The target is the molybdopterin synthase sulfur carrier subunit.

Target sequence: MFVNKNIVSSDGCLESERTTGEVSVKLFAGVAELAGVKELRVSVKHFTVSEVRYALGTQLPKVASLLSRSAIAVDGRYATDDEVLCSDSEIAVIPPVSGG

Starting minibinder sequence: SNFNFSDEEIFNIQIKIMMIVATGSPKGLEEVKEFLRKQSPETRERIFKVMERFFGGDEDFKRFKKLYEEVIQ

In silico complex, binder last:
Amino acid sequence: MFVNKNIVSSDGCLESERTTGEVSVKLFAGVAELAGVKELRVSVKHFTVSEVRYALGTQLPKVASLLSRSAIAVDGRYATDDEVLCSDSEIAVIPPVSGG
Amino acid sequence: SNFNFSDEEIFNIQIKIMMIVATGSPKGLEEVKEFLRKQSPETRERIFKVMERFFGGDEDFKRFKKLYEEVIQ
């Protein structure tokens, strides 16, 4: 339920590395408010967190500054920008807490 | 037991809960309630406070708050 270690699917993301594709991204709190949407599909050239962040900022320029300070979560866990995604990865953008 | 989740674990737990709450399926919401019922009051409060800090302005946080109140009654 709350834990799904990706180590058991050693090559379950091969298709996500090859070509352009789309991922679904949920936006929360102030990011969703600025964007005016709570979820969108994002076209990416590579399935990485950094590419998702870049594509989001391009597609939604109004949130680009907040997005650069926001955490990205993959499958319910905090992710680094270097992480590889699958096309069906659950991606969330969580802005920083106010005042910090 | 759950007596001492790390801050990173609490952060990941609250993200998972908010994604389930945002989806809003009855089955998912019940799973969140059952998970919370198994936690100590202290752990529940830690989760609630982190969720409030990160998601307190989110529309779906109201659904979580109602669910949480049902658990701690």

All structures and binding outcomes here are computational predictions, and none has been measured.

The first candidate, with T to K at position 23 and F to H at position 54, is predicted to bind better than the starting design. On binder helix 1, T23 only grazes target K26, whereas the longer, charged K23 forms a salt bridge with target E90. On helix 3, H54 keeps the old ring's packing against target I94 and V97. Binder F11, M19 and R53 pick up target A71, K26 and V97 respectively, while M19 leaves target A92. The salt bridge may help, but neither substitution is tested alone. Both carry forward as the running best.

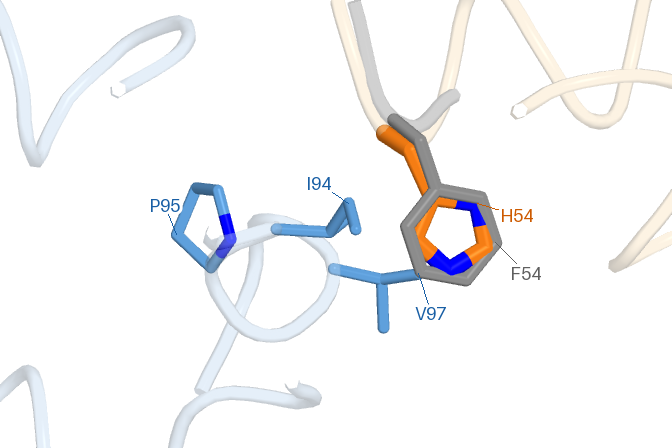
F to H at position 54 beside target I94, P95 and V97, with the old side chain gray, the new one orange and target residues blue. Dashes in these pictures mark polar contacts in a single prediction; the text counts only contacts that most of the models share.

The modeled complex suggests that E to M at position 8 with D to Y at position 60 loosens binding. Binder M8 brushes target Y78, where E8 has no steady contact. On helix 4, D60 forms salt bridges with target K26 and K38 in the running best, and the neutral Y60 trades them for packing on target F28 and K38. Binder M19 also slips from target K26 and F28 to A92. The lost charge pairing is a plausible cause, and neither substitution is kept.

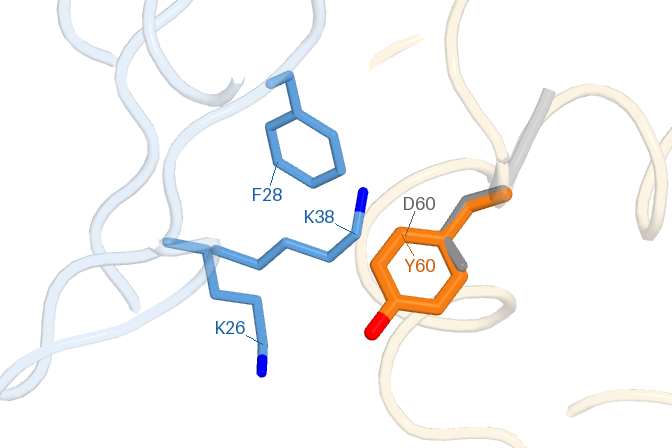
D to Y at position 60, with target K26, F28 and K38.

For A to Y at position 22, R to Y at position 53 and F to Y at position 55, the predicted change in binding is a large decrease. In the running best, binder A22 lightly touches target K26 and F28, R53 rests on target V97, and F55 covers target F28 and I94. The candidate cannot be placed reliably, so crowding at position 22 or a poorly accommodated hydroxyl at 55 is only conjecture.

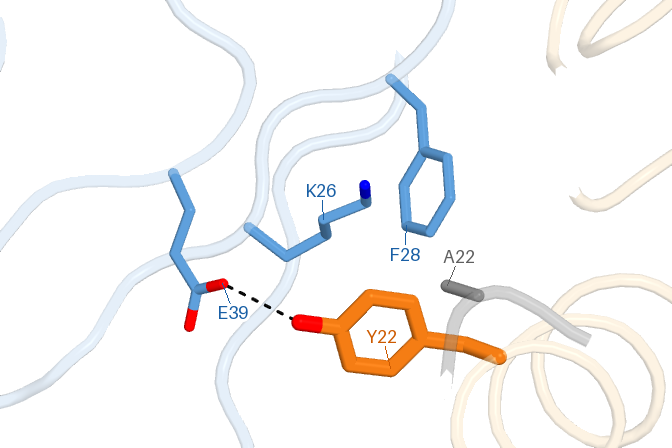
A to Y at position 22, with target K26, F28 and E39.

With F to Y at position 5, L to H at position 29 and F to L at position 55, the binder's predicted hold is weaker. Positions 5 and 29 make no steady target contact before or after. Binder L55 still meets target F28 but loses I94, suggesting that leucine cannot span this hydrophobic patch as the ring does. The running best stands.

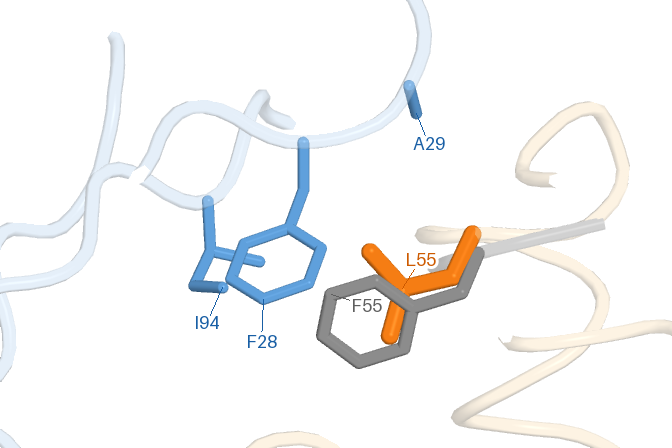
F to L at position 55, with target F28, A29 and I94.

Placed in the running best, L to H at position 29 and D to Y at position 60 shift predicted binding sharply for the worse. Position 29 stays off the interface. Binder Y60 lies against target F28, giving up the salt bridges to K26 and K38. Binder E59 gains a bridge to target K38, apparently without making up the loss.

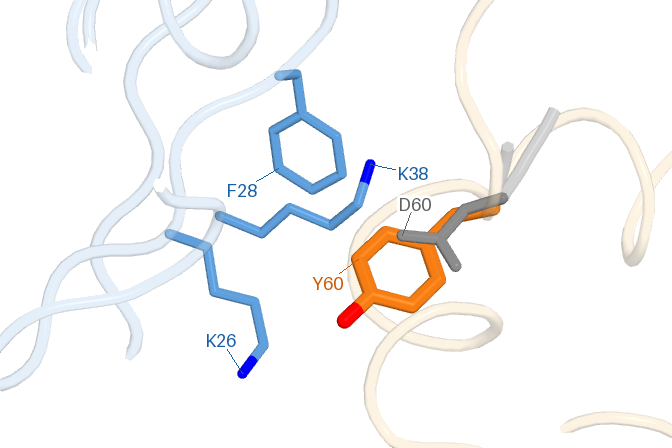
D to Y at position 60, with target K26, F28 and K38.

The candidate combining F to L at position 55 and D to Y at position 60 is expected to be far less able to bind. Both new side chains settle on target F28, with position 55 losing target I94 and position 60 its salt bridges. Binder M19 moves from target K26 and F28 to I91 and A92, while binder A22 closes on target K26. The hydrophobic and electrostatic losses may add up.

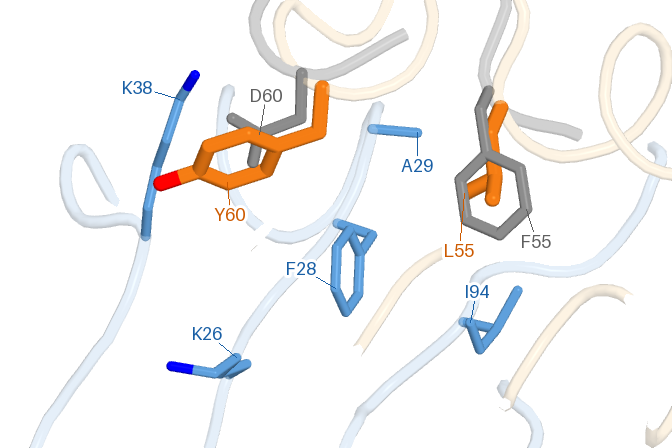
F to L at position 55 and D to Y at position 60, with target K26, F28, K38 and I94.

Modeling suggests that M to Y at position 19 with D to N at position 60 greatly loosens binding. In the running best, the flexible binder M19 fits against target K26 and F28, and D60 pairs with target K26 and K38. Tyrosine adds rigid bulk and asparagine removes the charge. Either could matter, but there is no trustworthy pose to inspect.

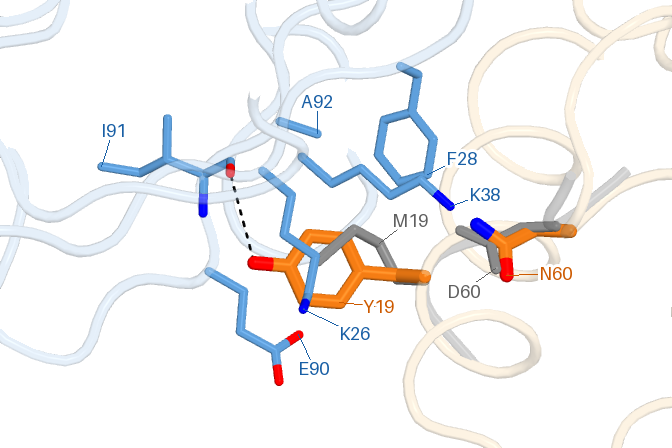
M to Y at position 19 and D to N at position 60, with target K26, F28, K38 and E90.

For N to Y at position 12 and A to L at position 22, computed binding falls steeply. Binder N12 ordinarily lies against target R77 and hydrogen bonds to the backbone of Y78. A large ring may forfeit that bond, and leucine may not fit where alanine does, though the candidate's placement is too uncertain to tell.

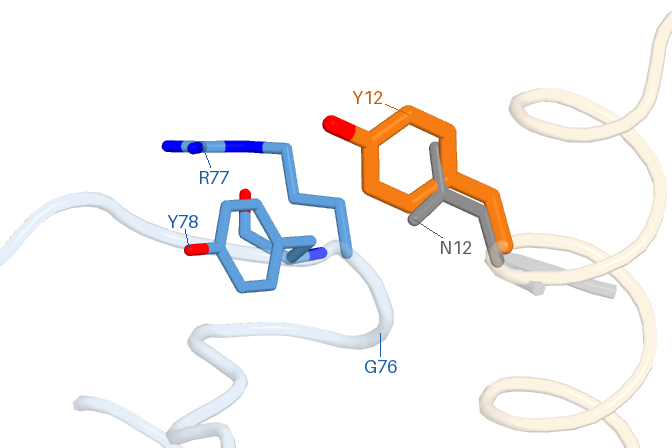
N to Y at position 12, laid onto the earlier design's pose, with target G76, R77 and Y78.

With M to F at position 19 and A to S at position 22, the modeled hold on the target is weaker. Binder S22 sits more firmly against target K26 and F28 than alanine does, but F19 leaves those residues for target E90, I91 and A92. The new packing may be a poor replacement for methionine's, and the running best is unchanged.

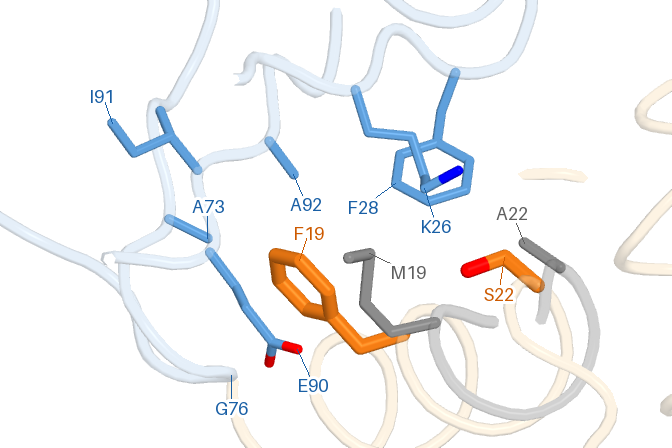
M to F at position 19 and A to S at position 22, with target K26, F28, E90, I91 and A92.

Introducing N to Q at position 12 and M to L at position 19 gives a strongly unfavorable shift in predicted binding. No dependable pose emerges, although both substitutions are conservative. Glutamine's extra length might spoil the hydrogen bond to the backbone of target Y78, and branched leucine might fit target K26 and F28 less well than methionine.

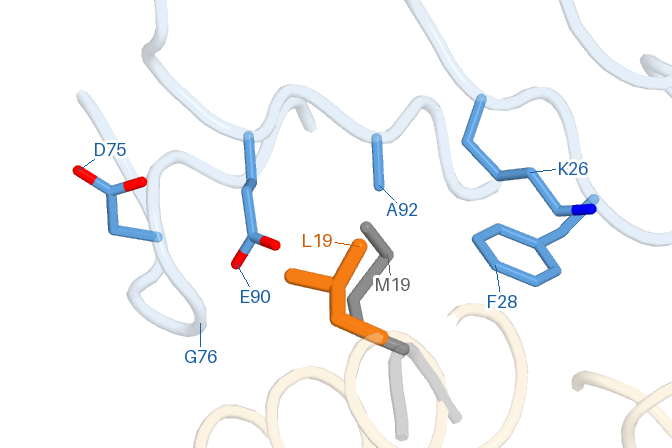
M to L at position 19, with target K26, F28, E90 and A92.

The candidate with M to Y at position 18, H to Q at position 54 and F to A at position 55 is predicted to bind much less well. The original residues together cover target F28, I94 and V97. Removing both rings from helix 3 plausibly strips away much of that cover, but the new contacts cannot be established.

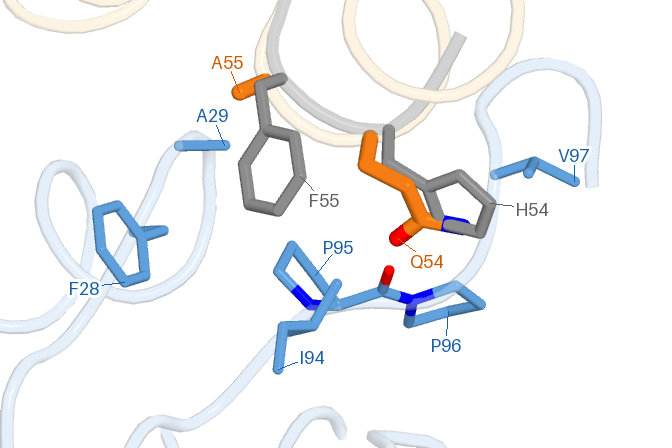
H to Q at position 54 and F to A at position 55, laid onto the earlier design's pose, with target F28, I94 and V97.

The model suggests that R to K at position 53 with D to K at position 58 loosens binding severely. In the running best, binder R53 touches target V97, and the loop residue D58 hydrogen bonds to the backbone of target A29. Lysine at 58 cannot accept a hydrogen bond and puts positive charge beside the acids facing target K38. Without a credible pose, that explanation remains tentative.

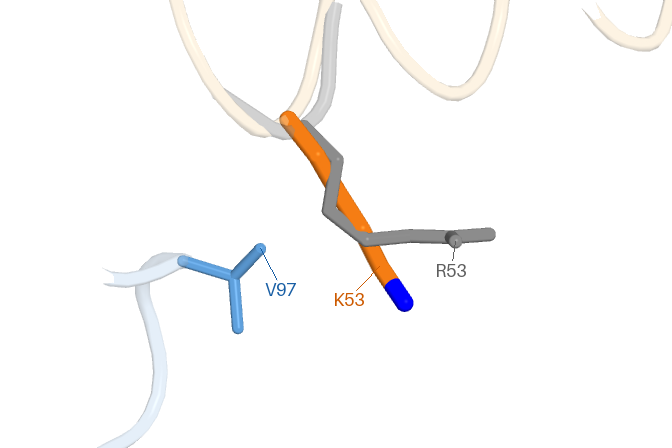
R to K at position 53, laid onto the earlier design's pose, with target V97.

For I to A at position 20, K to E at position 62 and K to A at position 66, the predicted change in binding is an increase. None of these positions steadily touches the target before or after, so contacts do not explain the gain. A more negative helix 4 may suit the target's lysines. All three substitutions join the running best.

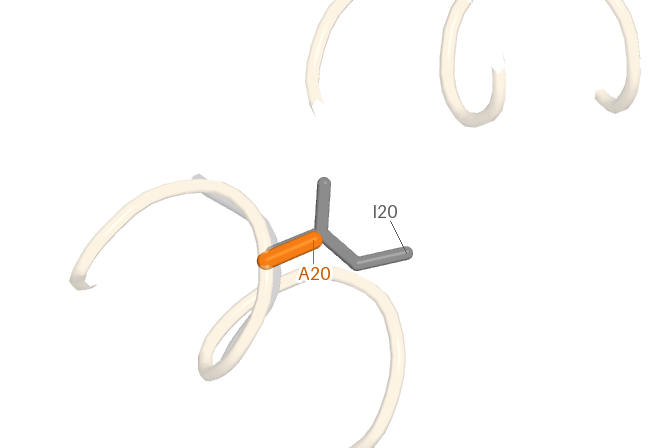
I to A at position 20, with no target residue close enough to be drawn.

With E to M at position 8 and V to S at position 50, the binder's computed hold is stronger. Unlike E8, binder M8 packs against target Y78, a natural pairing of methionine with an aromatic ring. Position 50 makes no steady target contact in either form. The new packing may explain the gain, in which case the earlier loss with M8 could reflect its partner Y60, but M8 is never tested alone. Both substitutions carry forward.

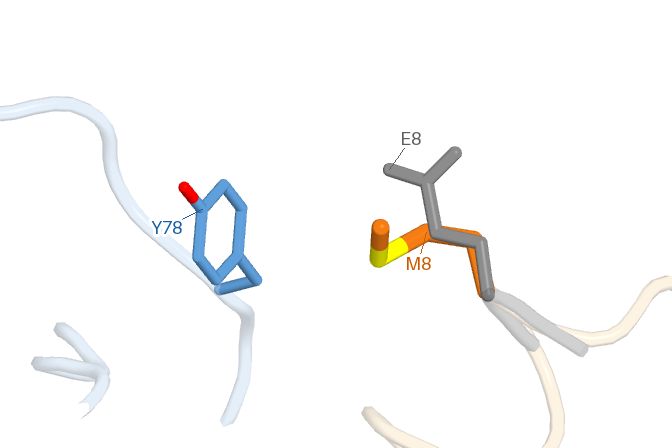
E to M at position 8, with target Y78.

Added to this running best, E to K at position 42 and F to L at position 55 move predicted binding sharply downward. Position 42 remains out of contact, while binder L55 again keeps target F28 and loses I94. Binder F11 and M18 now reach target I94, seemingly without compensating, and binder D58 loses its packing on target A29. Neither substitution is kept.

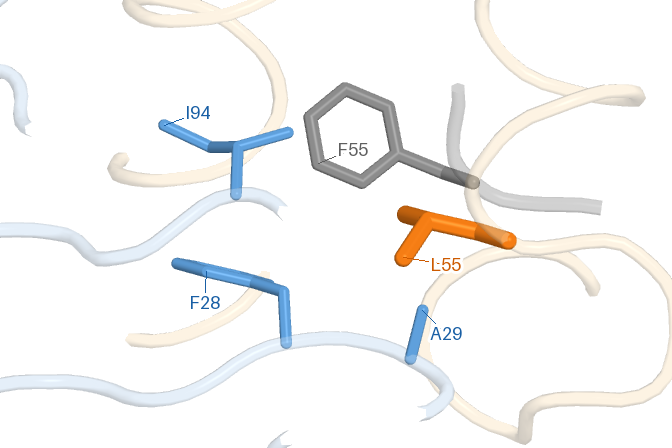
F to L at position 55, with target F28, A29 and I94.

The candidate with K to L at position 16 and E to Q at position 59 is expected to bind far less well. Binder L16 still touches target G76 but cannot donate lysine's hydrogen bond to its backbone. Neutral Q59 loses the salt bridge to target K38 and finds no steady replacement. Either polar loss could be responsible, despite new packing between binder M19 and target E90.

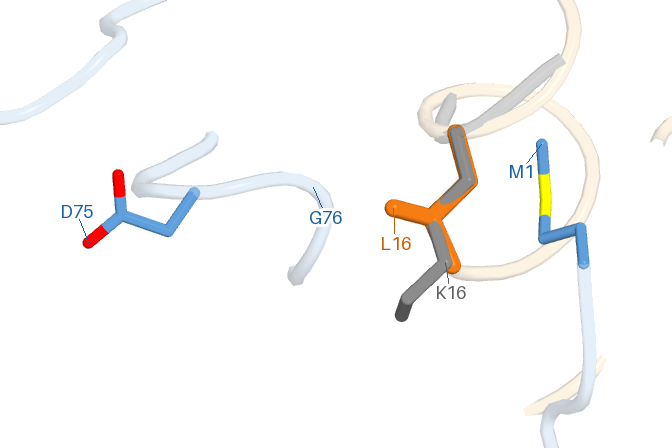
K to L at position 16, with target M1, D75 and G76.

The modeled complex suggests that V to I at position 21 with D to Y at position 60 greatly loosens binding. Neither residue at 21 has a lasting target contact. Binder D60, which now pairs only with target K38, gives way to a ring resting on target F28. Binder F11 and M19 gain target A71 and E90 respectively, but the lost salt bridge probably matters more.

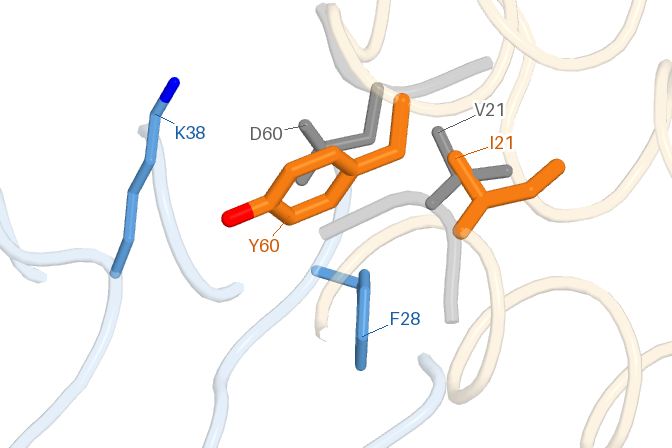
D to Y at position 60 and V to I at position 21, with target F28 and K38.

For E to L at position 52 and D to Y at position 60, predicted binding decreases. Position 52 stays clear of the target, and binder Y60 replaces the salt bridge with packing on target F28 and K38. Candidates in which this tyrosine touches K38 lose less than those in which it does not, hinting at partial compensation, although their other substitutions differ. The running best stands.

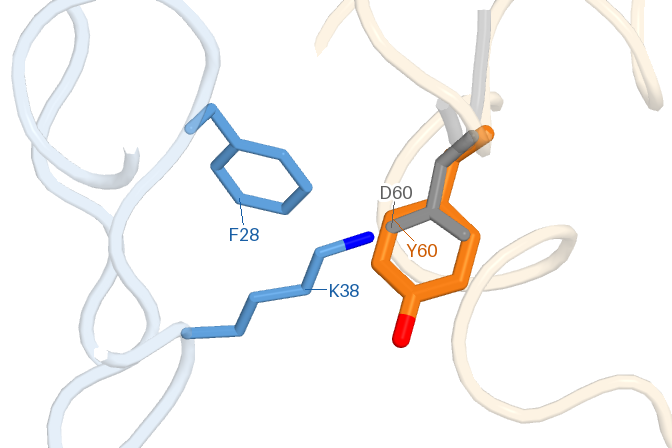
D to Y at position 60, with target F28 and K38.

The best design overall carries the new residues M8, A20, K23, S50, H54, E62 and A66. It is predicted to bind far better than the start, with a confidently modeled interface.

Final sequence: SNFNFSDMEIFNIQIKIMMAVAKGSPKGLEEVKEFLRKQSPETRERIFKSMERHFGGDEDFERFKALYEEVIQ

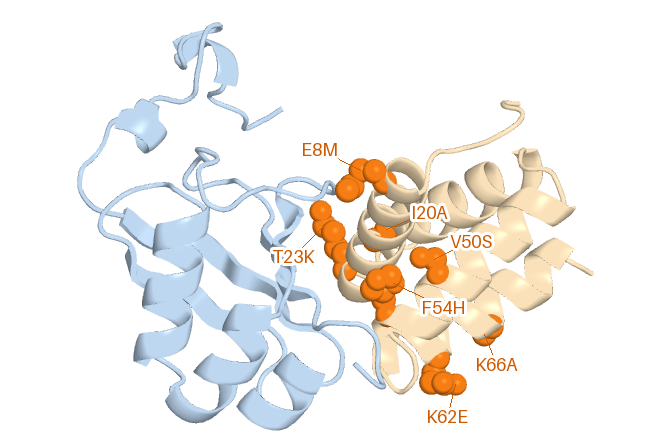
The whole final complex, with the target pale blue, the binder pale orange and side chains that differ from the start as orange spheres.

The predictions favor a binder that covers the hydrophobic patch around target F28 and I94. Binder I15, M18, M19 and F55 supply that cover, with flexible methionine preferred at 19 and phenylalanine at 55. Small A22 fits against target K26 and F28, and the ring of H54 extends the cover to target V97. Nonpolar M8 and F11 suit target Y78.

Around this core, the predictions favor side chains that hydrogen bond to the target backbone: binder N12 to target Y78, K16 to target G76, and D58 to target A29. They also favor acids at binder positions 59 and 60, facing target K38. Binder K23 is retained, but its bridge to target E90 is not among the final contacts.

The changes to avoid, on these predictions, are removing either acid, shrinking F55, replacing the backbone-bonding side chains, and adding bulk at 19 or 22. Because every candidate combines substitutions, the best-supported warnings are the recurring ones, against tyrosine at 60 and leucine at 55.